A phenylalanine juts from a loop of the target, the cobalamin biosynthesis protein CbiX from Eubacteriales, and the second and third helices of a 63-residue minibinder gather around it.

Target sequence: MKAILIIAHGSKVKETDLIMESYMNALKQRHPEVKFEKCYLQLMAPLLLDAVEKLYNEGVREIKAFPFFLFNGNHIKEDIPAELDSLKERFTDLKIEFLENIGFDEKLVDVICERVGL

Starting binder: SIREQLEKIARLAEEDSPEALLEMIIMLFAINEGEVSPEEMPIFEDLMDIANERFFNLLGKNQ

Backbone model:
């Protein structure tokens, strides 16, 4: 069984999870045959470890992990890979592919311009 | 200099506004990470984290 895991930073702003749920629902509507799961690095549930454990217990053995970030900071370069490696050691039959982050995209520039009144 | 750029971005981070976020994003993308000193790297990473979090929240406010 395969799943796509969407990784967000997490925040103290409670509305962050409502936003994440809106994205999760839109993804599931467009691709109802795909198993999507959310997680956060910090401050919000589910944390990365908990989300992967849940997927594994549901029978998932292949995960594509997508970091929902603009910038490749230490989380993307070190923290997430280290946690994923720990999970692969714990669940030896689990395959995890760490995908490229969002990065730069003209569609995202358009969103920002709209919000600042340009 | 990189330090001056990081200090300007840090001042922008004091404002939680879409306009400040746009300027932060532009300046962060313009920084060549290879030119960031080990002393400066933690500050650069913290500012990237702030921008990542705020951008995600900005995307949701278009509801």
């Amino acid at each position: 069984m395969k799943a796509i895991l969407i990784i967000a930073h997490g925040s103290k702003v409670k509305e962050t999870d409502l936003i994440m749920e809106s994205y999760m629902n839109a993804l599931k509507q467009r691709h109802p045959e795909v198993k999507f799961e959310k997680c956060y690095l910090q401050l919000m549930a589910p944390l990365l470890l908990d989300a992967v454990e849940k997927l594994y217990n549901e029978g998932v053995r292949e995960i594509k992990a997508f970091p929902f970030f603009l910038f490749n900071g230490n989380h993307i370069k070190e923290d997430i890979p280290a946690e994923l490696d720990s999970l692969k050691e714990r669940f030896t039959d689990l395959k995890i592919e760490f995908l490229e982050n969002i990065g730069f995209d003209e569609k995202l520039v358009d969103v920002i311009c709209e919000r600042v009144g340009l | 200099s990189i330090r001056e750029q990081l200090e300007k971005i840090a001042r922008l981070a004091e404002e939680d506004s879409p306009e400040a976020l746009l300027e932060m994003i532009i300046m962060l993308f313009a920084i060549n990470e290879g030119e960031v000193s080990p002393e400066e790297m933690p500050i650069f990473e913290d500012l990237m984290d702030i921008a990542n979090e705020r951008f995600f929240n900005l995307l949701g406010k278009n509801q």

That phenylalanine is the target's F71, with polar loop residues to one side and largely hydrophobic helix faces to the other. Each design mutates the incumbent, the best binder so far, and is compared with it. All structures and binding effects here come from computation, not experiment.

## Design 1: N62P

The binder's N62, in its C-terminal tail, only grazes target R115. Proline is predicted to be tolerated, with no real gain, so the incumbent stays. P62 is just as peripheral, which probably explains the indifference.

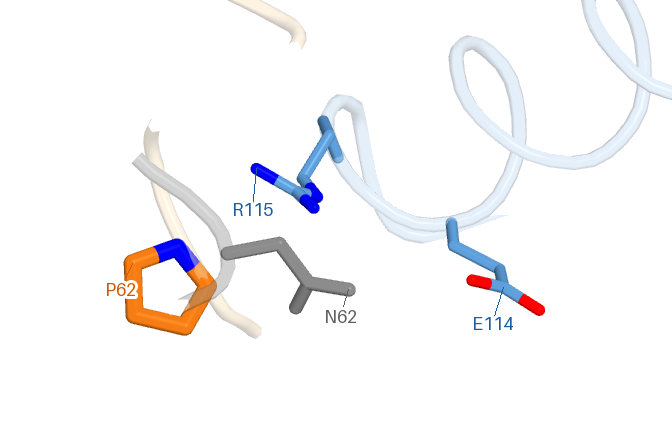
N62P near target E114 and R115, with the old side chain gray, the new one orange and target residues blue. In every panel, a dashed line is a polar contact in that particular model; only those that persist from model to model count as bonds in the text.

## Design 2: F56I

F56, on the binder's third helix, rests against target T16, I19, M20 and F68. With isoleucine, the binder is predicted to bind much more tightly and becomes the incumbent.

I56 touches the same residues, so the compact, β-branched side chain may simply fit them better than a ring. Elsewhere, binder E45 gains a hydrogen bond to the target's N74 backbone and D49 gains one to H9, while binder F55 leaves L108 and I112. This suggests that the whole helix settles differently.

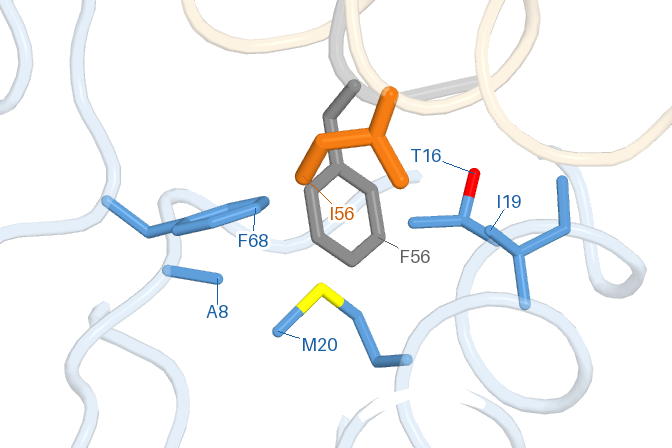
F56I among target A8, T16, I19, M20 and F68.

## Design 3: N62P

The tail proline is tried on the new incumbent, where N62 has no lasting target contact. Predicted binding is essentially unchanged, and the mutation is not kept. P62 now leans on target R115, but that contact apparently adds little.

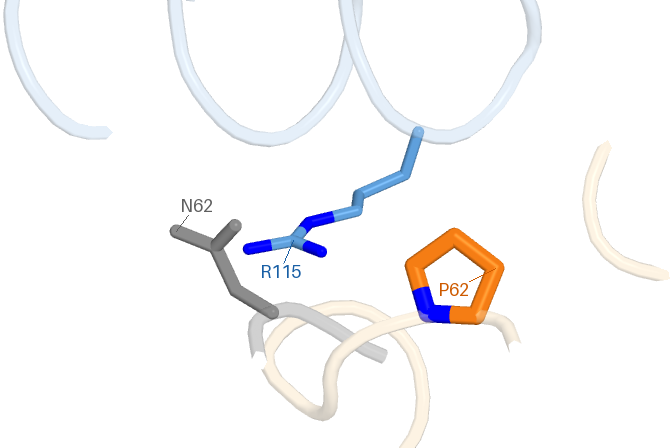
N62P beside target R115, with the old binder overlaid on the new pose.

## Design 4: E45Q and I56L

On the third helix, binder E45 contacts target G73 and N74, hydrogen-bonding to the latter's backbone, while I56 sits against T16, I19, M20 and F68. The pair of mutations is predicted to be severely damaging and is dropped. No reliable binding pose emerges. The lost charge or the altered branching could be responsible, and this design cannot separate them.

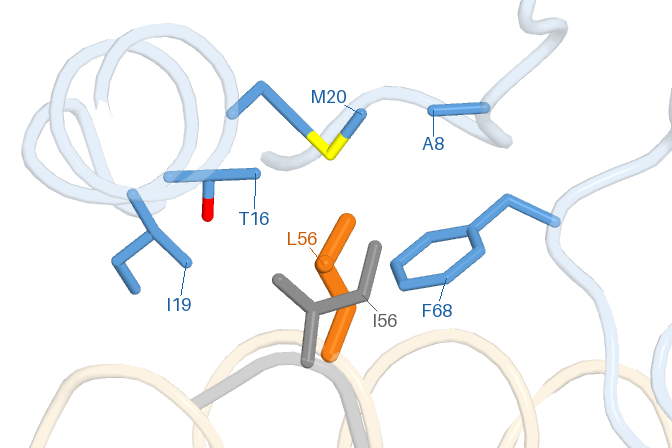
I56L with target A8, T16, I19, M20 and F68.

## Design 5: P18R and F55N

Binder P18, on the second helix, brushes target V116; F55, on the third, lies against F68, L70 and I102. This design comes out far behind in the prediction, and the binder cannot be placed with confidence. Asparagine is a poor chemical match for those hydrophobic neighbors, but the arginine may share the blame.

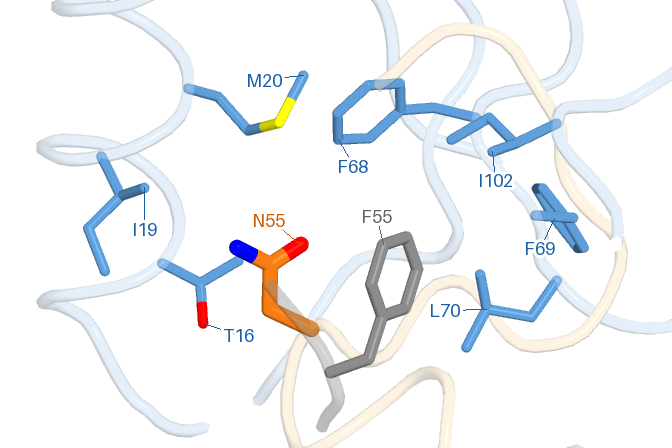
F55N overlaid on the earlier design's pose, with target T16, I19, M20, F68, F69, L70 and I102.

## Design 6: N52F

N52, midway along the binder's third helix, nestles against target F69 and F71 and hydrogen-bonds to the backbone of L70 and F71. Phenylalanine is predicted to diminish binding sharply, and the incumbent stands. The model finds no dependable pose. Despite the aromatic surroundings, this spot likely needs a partner for the loop's backbone, a role a phenyl ring cannot fill.

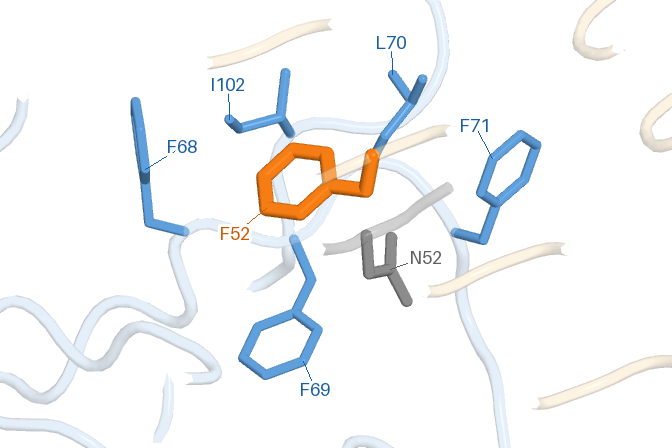
N52F beside target F68, F69, L70, F71 and I102.

## Design 7: L22G

L22, on the binder's second helix, contacts target I112 and V116. Glycine is predicted to boost binding, and this design takes over as incumbent. G22 retains only a faint contact with I112. The contacts do not explain the gain, though removing bulk might relieve crowding against the target helix.

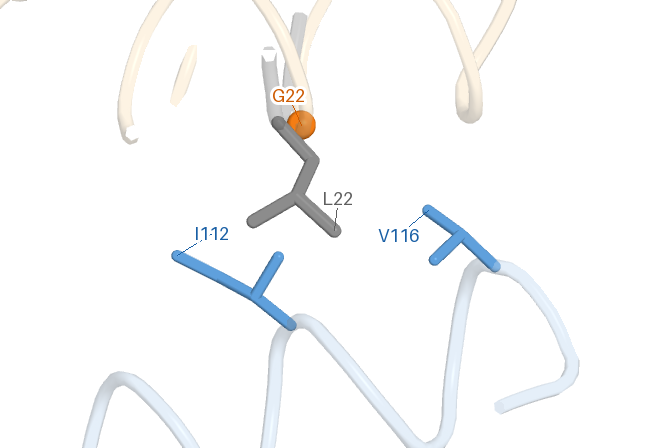
L22G next to target I112 and V116.

## Design 8: F55M

The ring of binder F55 lies against target F68, F69, L70 and I102. With methionine the binder is predicted to bind more weakly, so phenylalanine stays. M55 keeps F68, F69 and L70 but loses I102, and binder L59 shifts from Y23 and F68 toward V111. A broad, rigid ring probably fills this space better than a flexible chain.

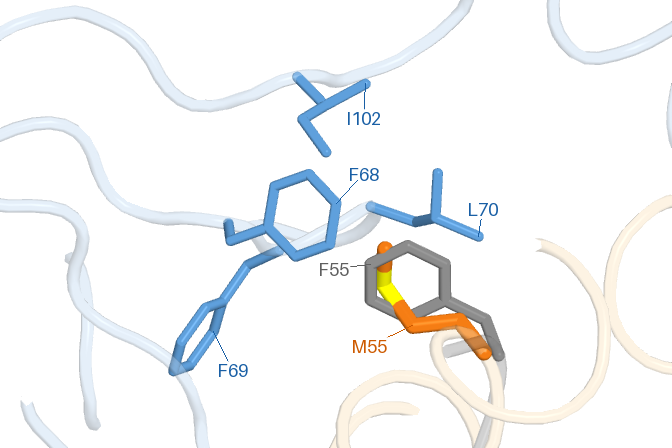
F55M against target F68, F69, L70 and I102.

## Design 9: I56L and Q63N

Binder I56 contacts target T16, I19, M20 and F68, whereas the terminal Q63 has no stable partner. Together the mutations are predicted to be strongly damaging, and neither is retained.

L56 reaches only M20 and F68, and binder L59 loses both its backbone hydrogen bond to Y23 and its contact with F68. Since N63 also stays clear of the target, leucine is the likelier cause, although the pairing leaves that unproven.

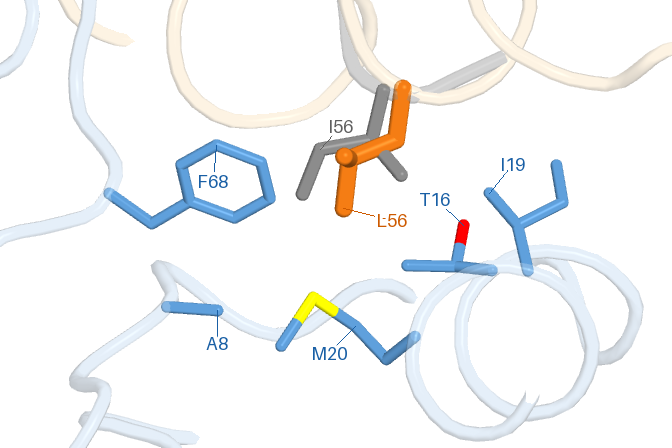
I56L among target A8, T16, I19, M20 and F68.

## Design 10: I26L and N57Y

I26, on the binder's second helix, makes no consistent target contact, and N57, on the third, hydrogen-bonds to target T16. The double mutant comes out ahead in the prediction and becomes the incumbent.

L26 reaches target V109 and I112, while Y57 trades the hydrogen bond for packing against V13 and E15. Each covers additional surface at a different edge of the site, so either or both could account for the gain.

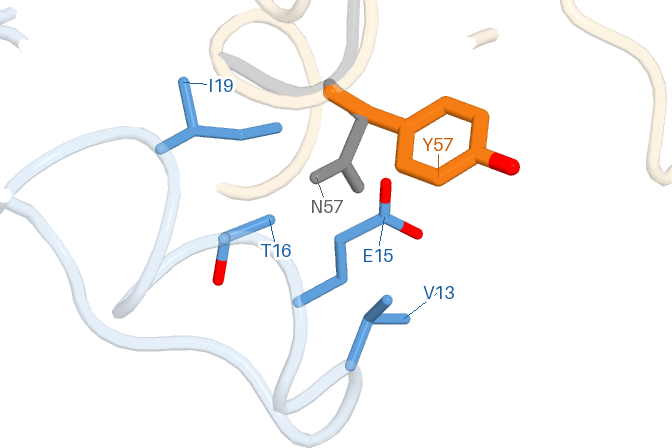
N57Y near target V13, E15, T16 and I19.

## Design 11: E19Q

Binder E19, early in the second helix, just skims target V116. Removing its charge is predicted to be tolerated but brings no clear benefit, leaving the incumbent in place. Q19 sits more fully against V116, yet this rim contact seems to matter little.

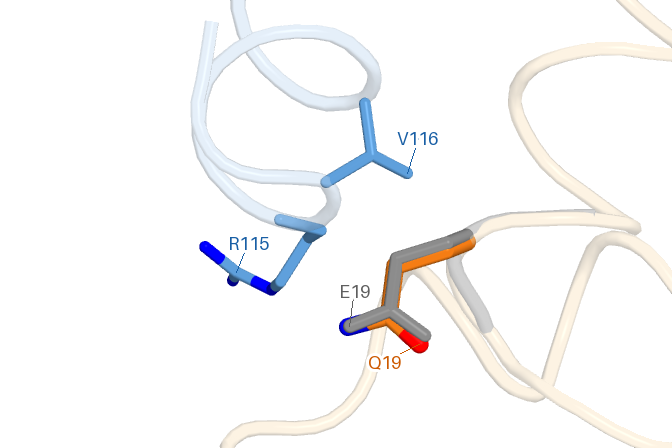
E19Q beside target R115 and V116.

## Design 12: I56L

Leucine now replaces binder I56 alone, at its seat against target T16, I19, M20 and F68. The prediction puts this design behind, and isoleucine remains.

L56 touches the same residues, so the contacts alone offer no explanation. Since isoleucine outperforms both its isomer and phenylalanine, shape probably matters beyond hydrophobicity. Leucine may therefore have contributed to the larger losses in designs 4 and 9.

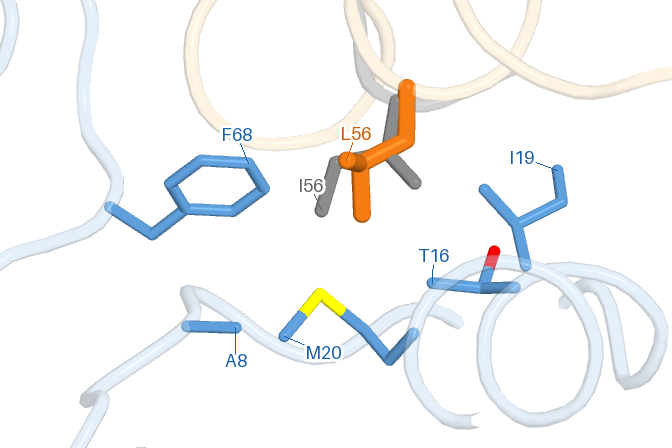
I56L alone, with target A8, T16, I19, M20 and F68.

## Design 13: K61R

K61, in the binder's tail, makes glancing contact with target R115. Arginine is predicted to be neutral and is not adopted. R61 finds no regular partner, so exchanging these positive side chains presumably leaves the interface much as it was.

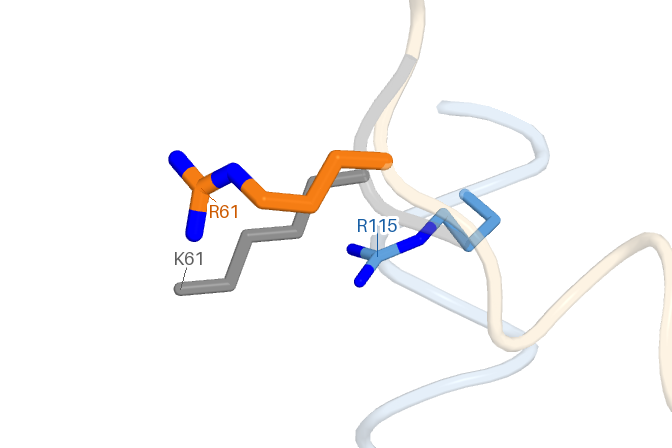
K61R near target R115.

## Design 14: L28A

L28, on the binder's second helix, presses against target F71. Alanine is predicted to bind far more weakly, and the incumbent holds.

A28 contacts F104 instead, and the helix appears to slip: binder M24 meets L70, M27 takes up F71, I25 moves from F71 to F104, and L26 loses V109 and I112. Leucine's bulk likely helps hold the helix in register around F71.

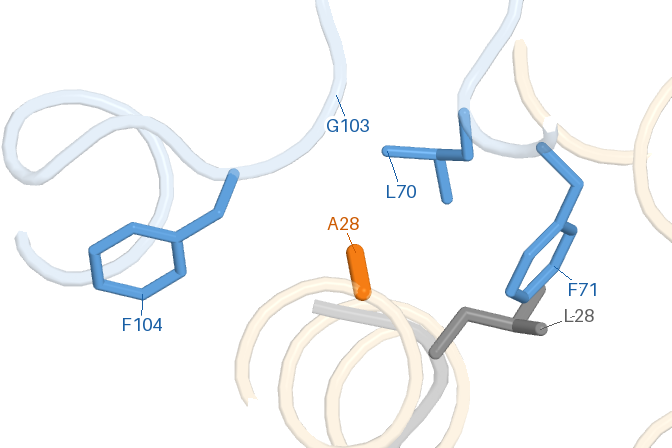
L28A with target L70, F71, G103 and F104, the old binder superimposed on the new pose.

## Design 15: N52H

Binder N52 packs against target F69 and F71 while hydrogen-bonding to the L70 and F71 backbone. Histidine is predicted to be highly damaging and is discarded. As with phenylalanine, no convincing pose appears. Histidine can form hydrogen bonds, so polarity alone seems insufficient; the small size and geometry of asparagine's amide probably both count.

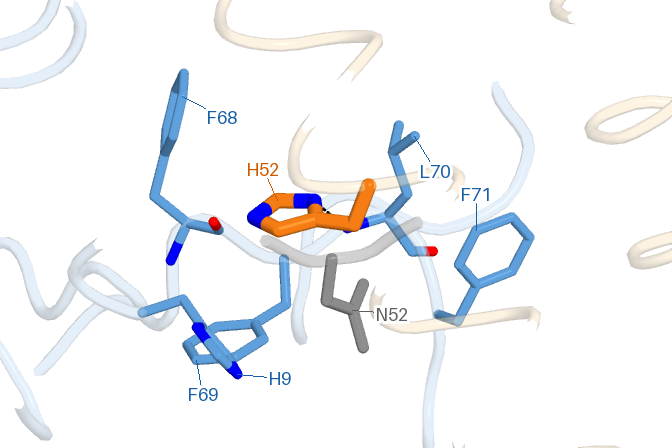
N52H beside target H9, F68, F69, L70 and F71.

## Design 16: L59D

L59, at the end of the binder's third helix, lies against target Y23 and F68, and its backbone hydrogen-bonds to Y23. Aspartate is predicted to diminish binding greatly and is not kept.

D59 still touches and hydrogen-bonds to Y23 but loses F68; farther away, binder L26 loses V109 and F29 loses L70. A few new contacts, including binder Y57 to the T16 backbone, apparently cannot offset placing a charge on a hydrophobic surface.

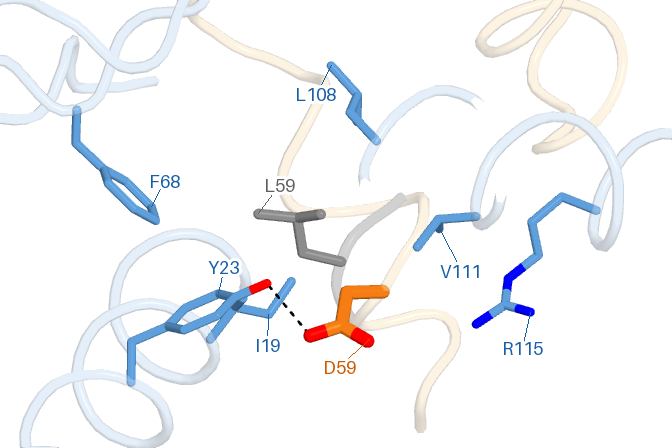
L59D among target I19, Y23, F68, L108, V111 and R115.

## What the target favors

The best design is design 10, carrying F56I, L22G, I26L and N57Y. It has a confidently modelled interface and is predicted to bind far more tightly than the starting binder.

Final binder: SIREQLEKIARLAEEDSPEALGEMILMLFAINEGEVSPEEMPIFEDLMDIANERFIYLLGKNQ

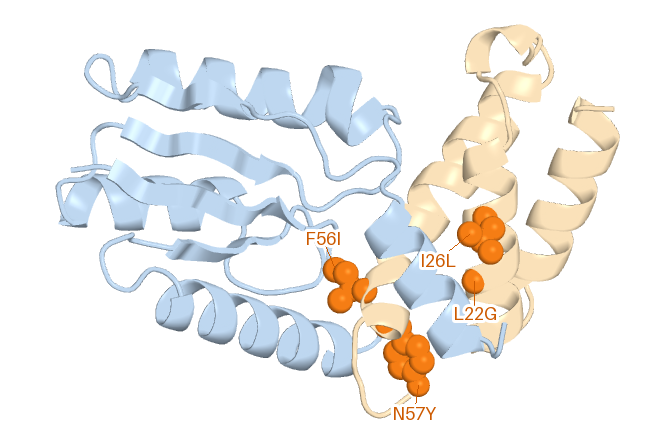
The final complex, with the target pale blue, the binder pale orange and side chains that differ from the start as orange spheres.

The predictions favor a hydrophobic collar around target F71, formed by binder I25, L28, F29, M48 and A51, with leucine preferred to alanine at 28. Within it, they favor asparagine at 52 to bond with the target's loop backbone. Along the third helix, they prefer phenylalanine at 55 against F68, L70 and I102, isoleucine at 56 against T16, I19, M20 and F68, and leucine at 59 against Y23 and F68.

At the edges, glycine is favored over leucine at 22, and L26 and Y57 are favored as a pair. Binder E33, E45, D49 and E53 supply modelled polar contacts to target K77, N74, H9, H75 and S11, though none was tested alone. The substitutions tried at 19, 61 and 62 make little predicted difference.

The predictions argue against rings at 52, methionine at 55, leucine or phenylalanine at 56, trimming 28 to alanine and a negative charge at 59.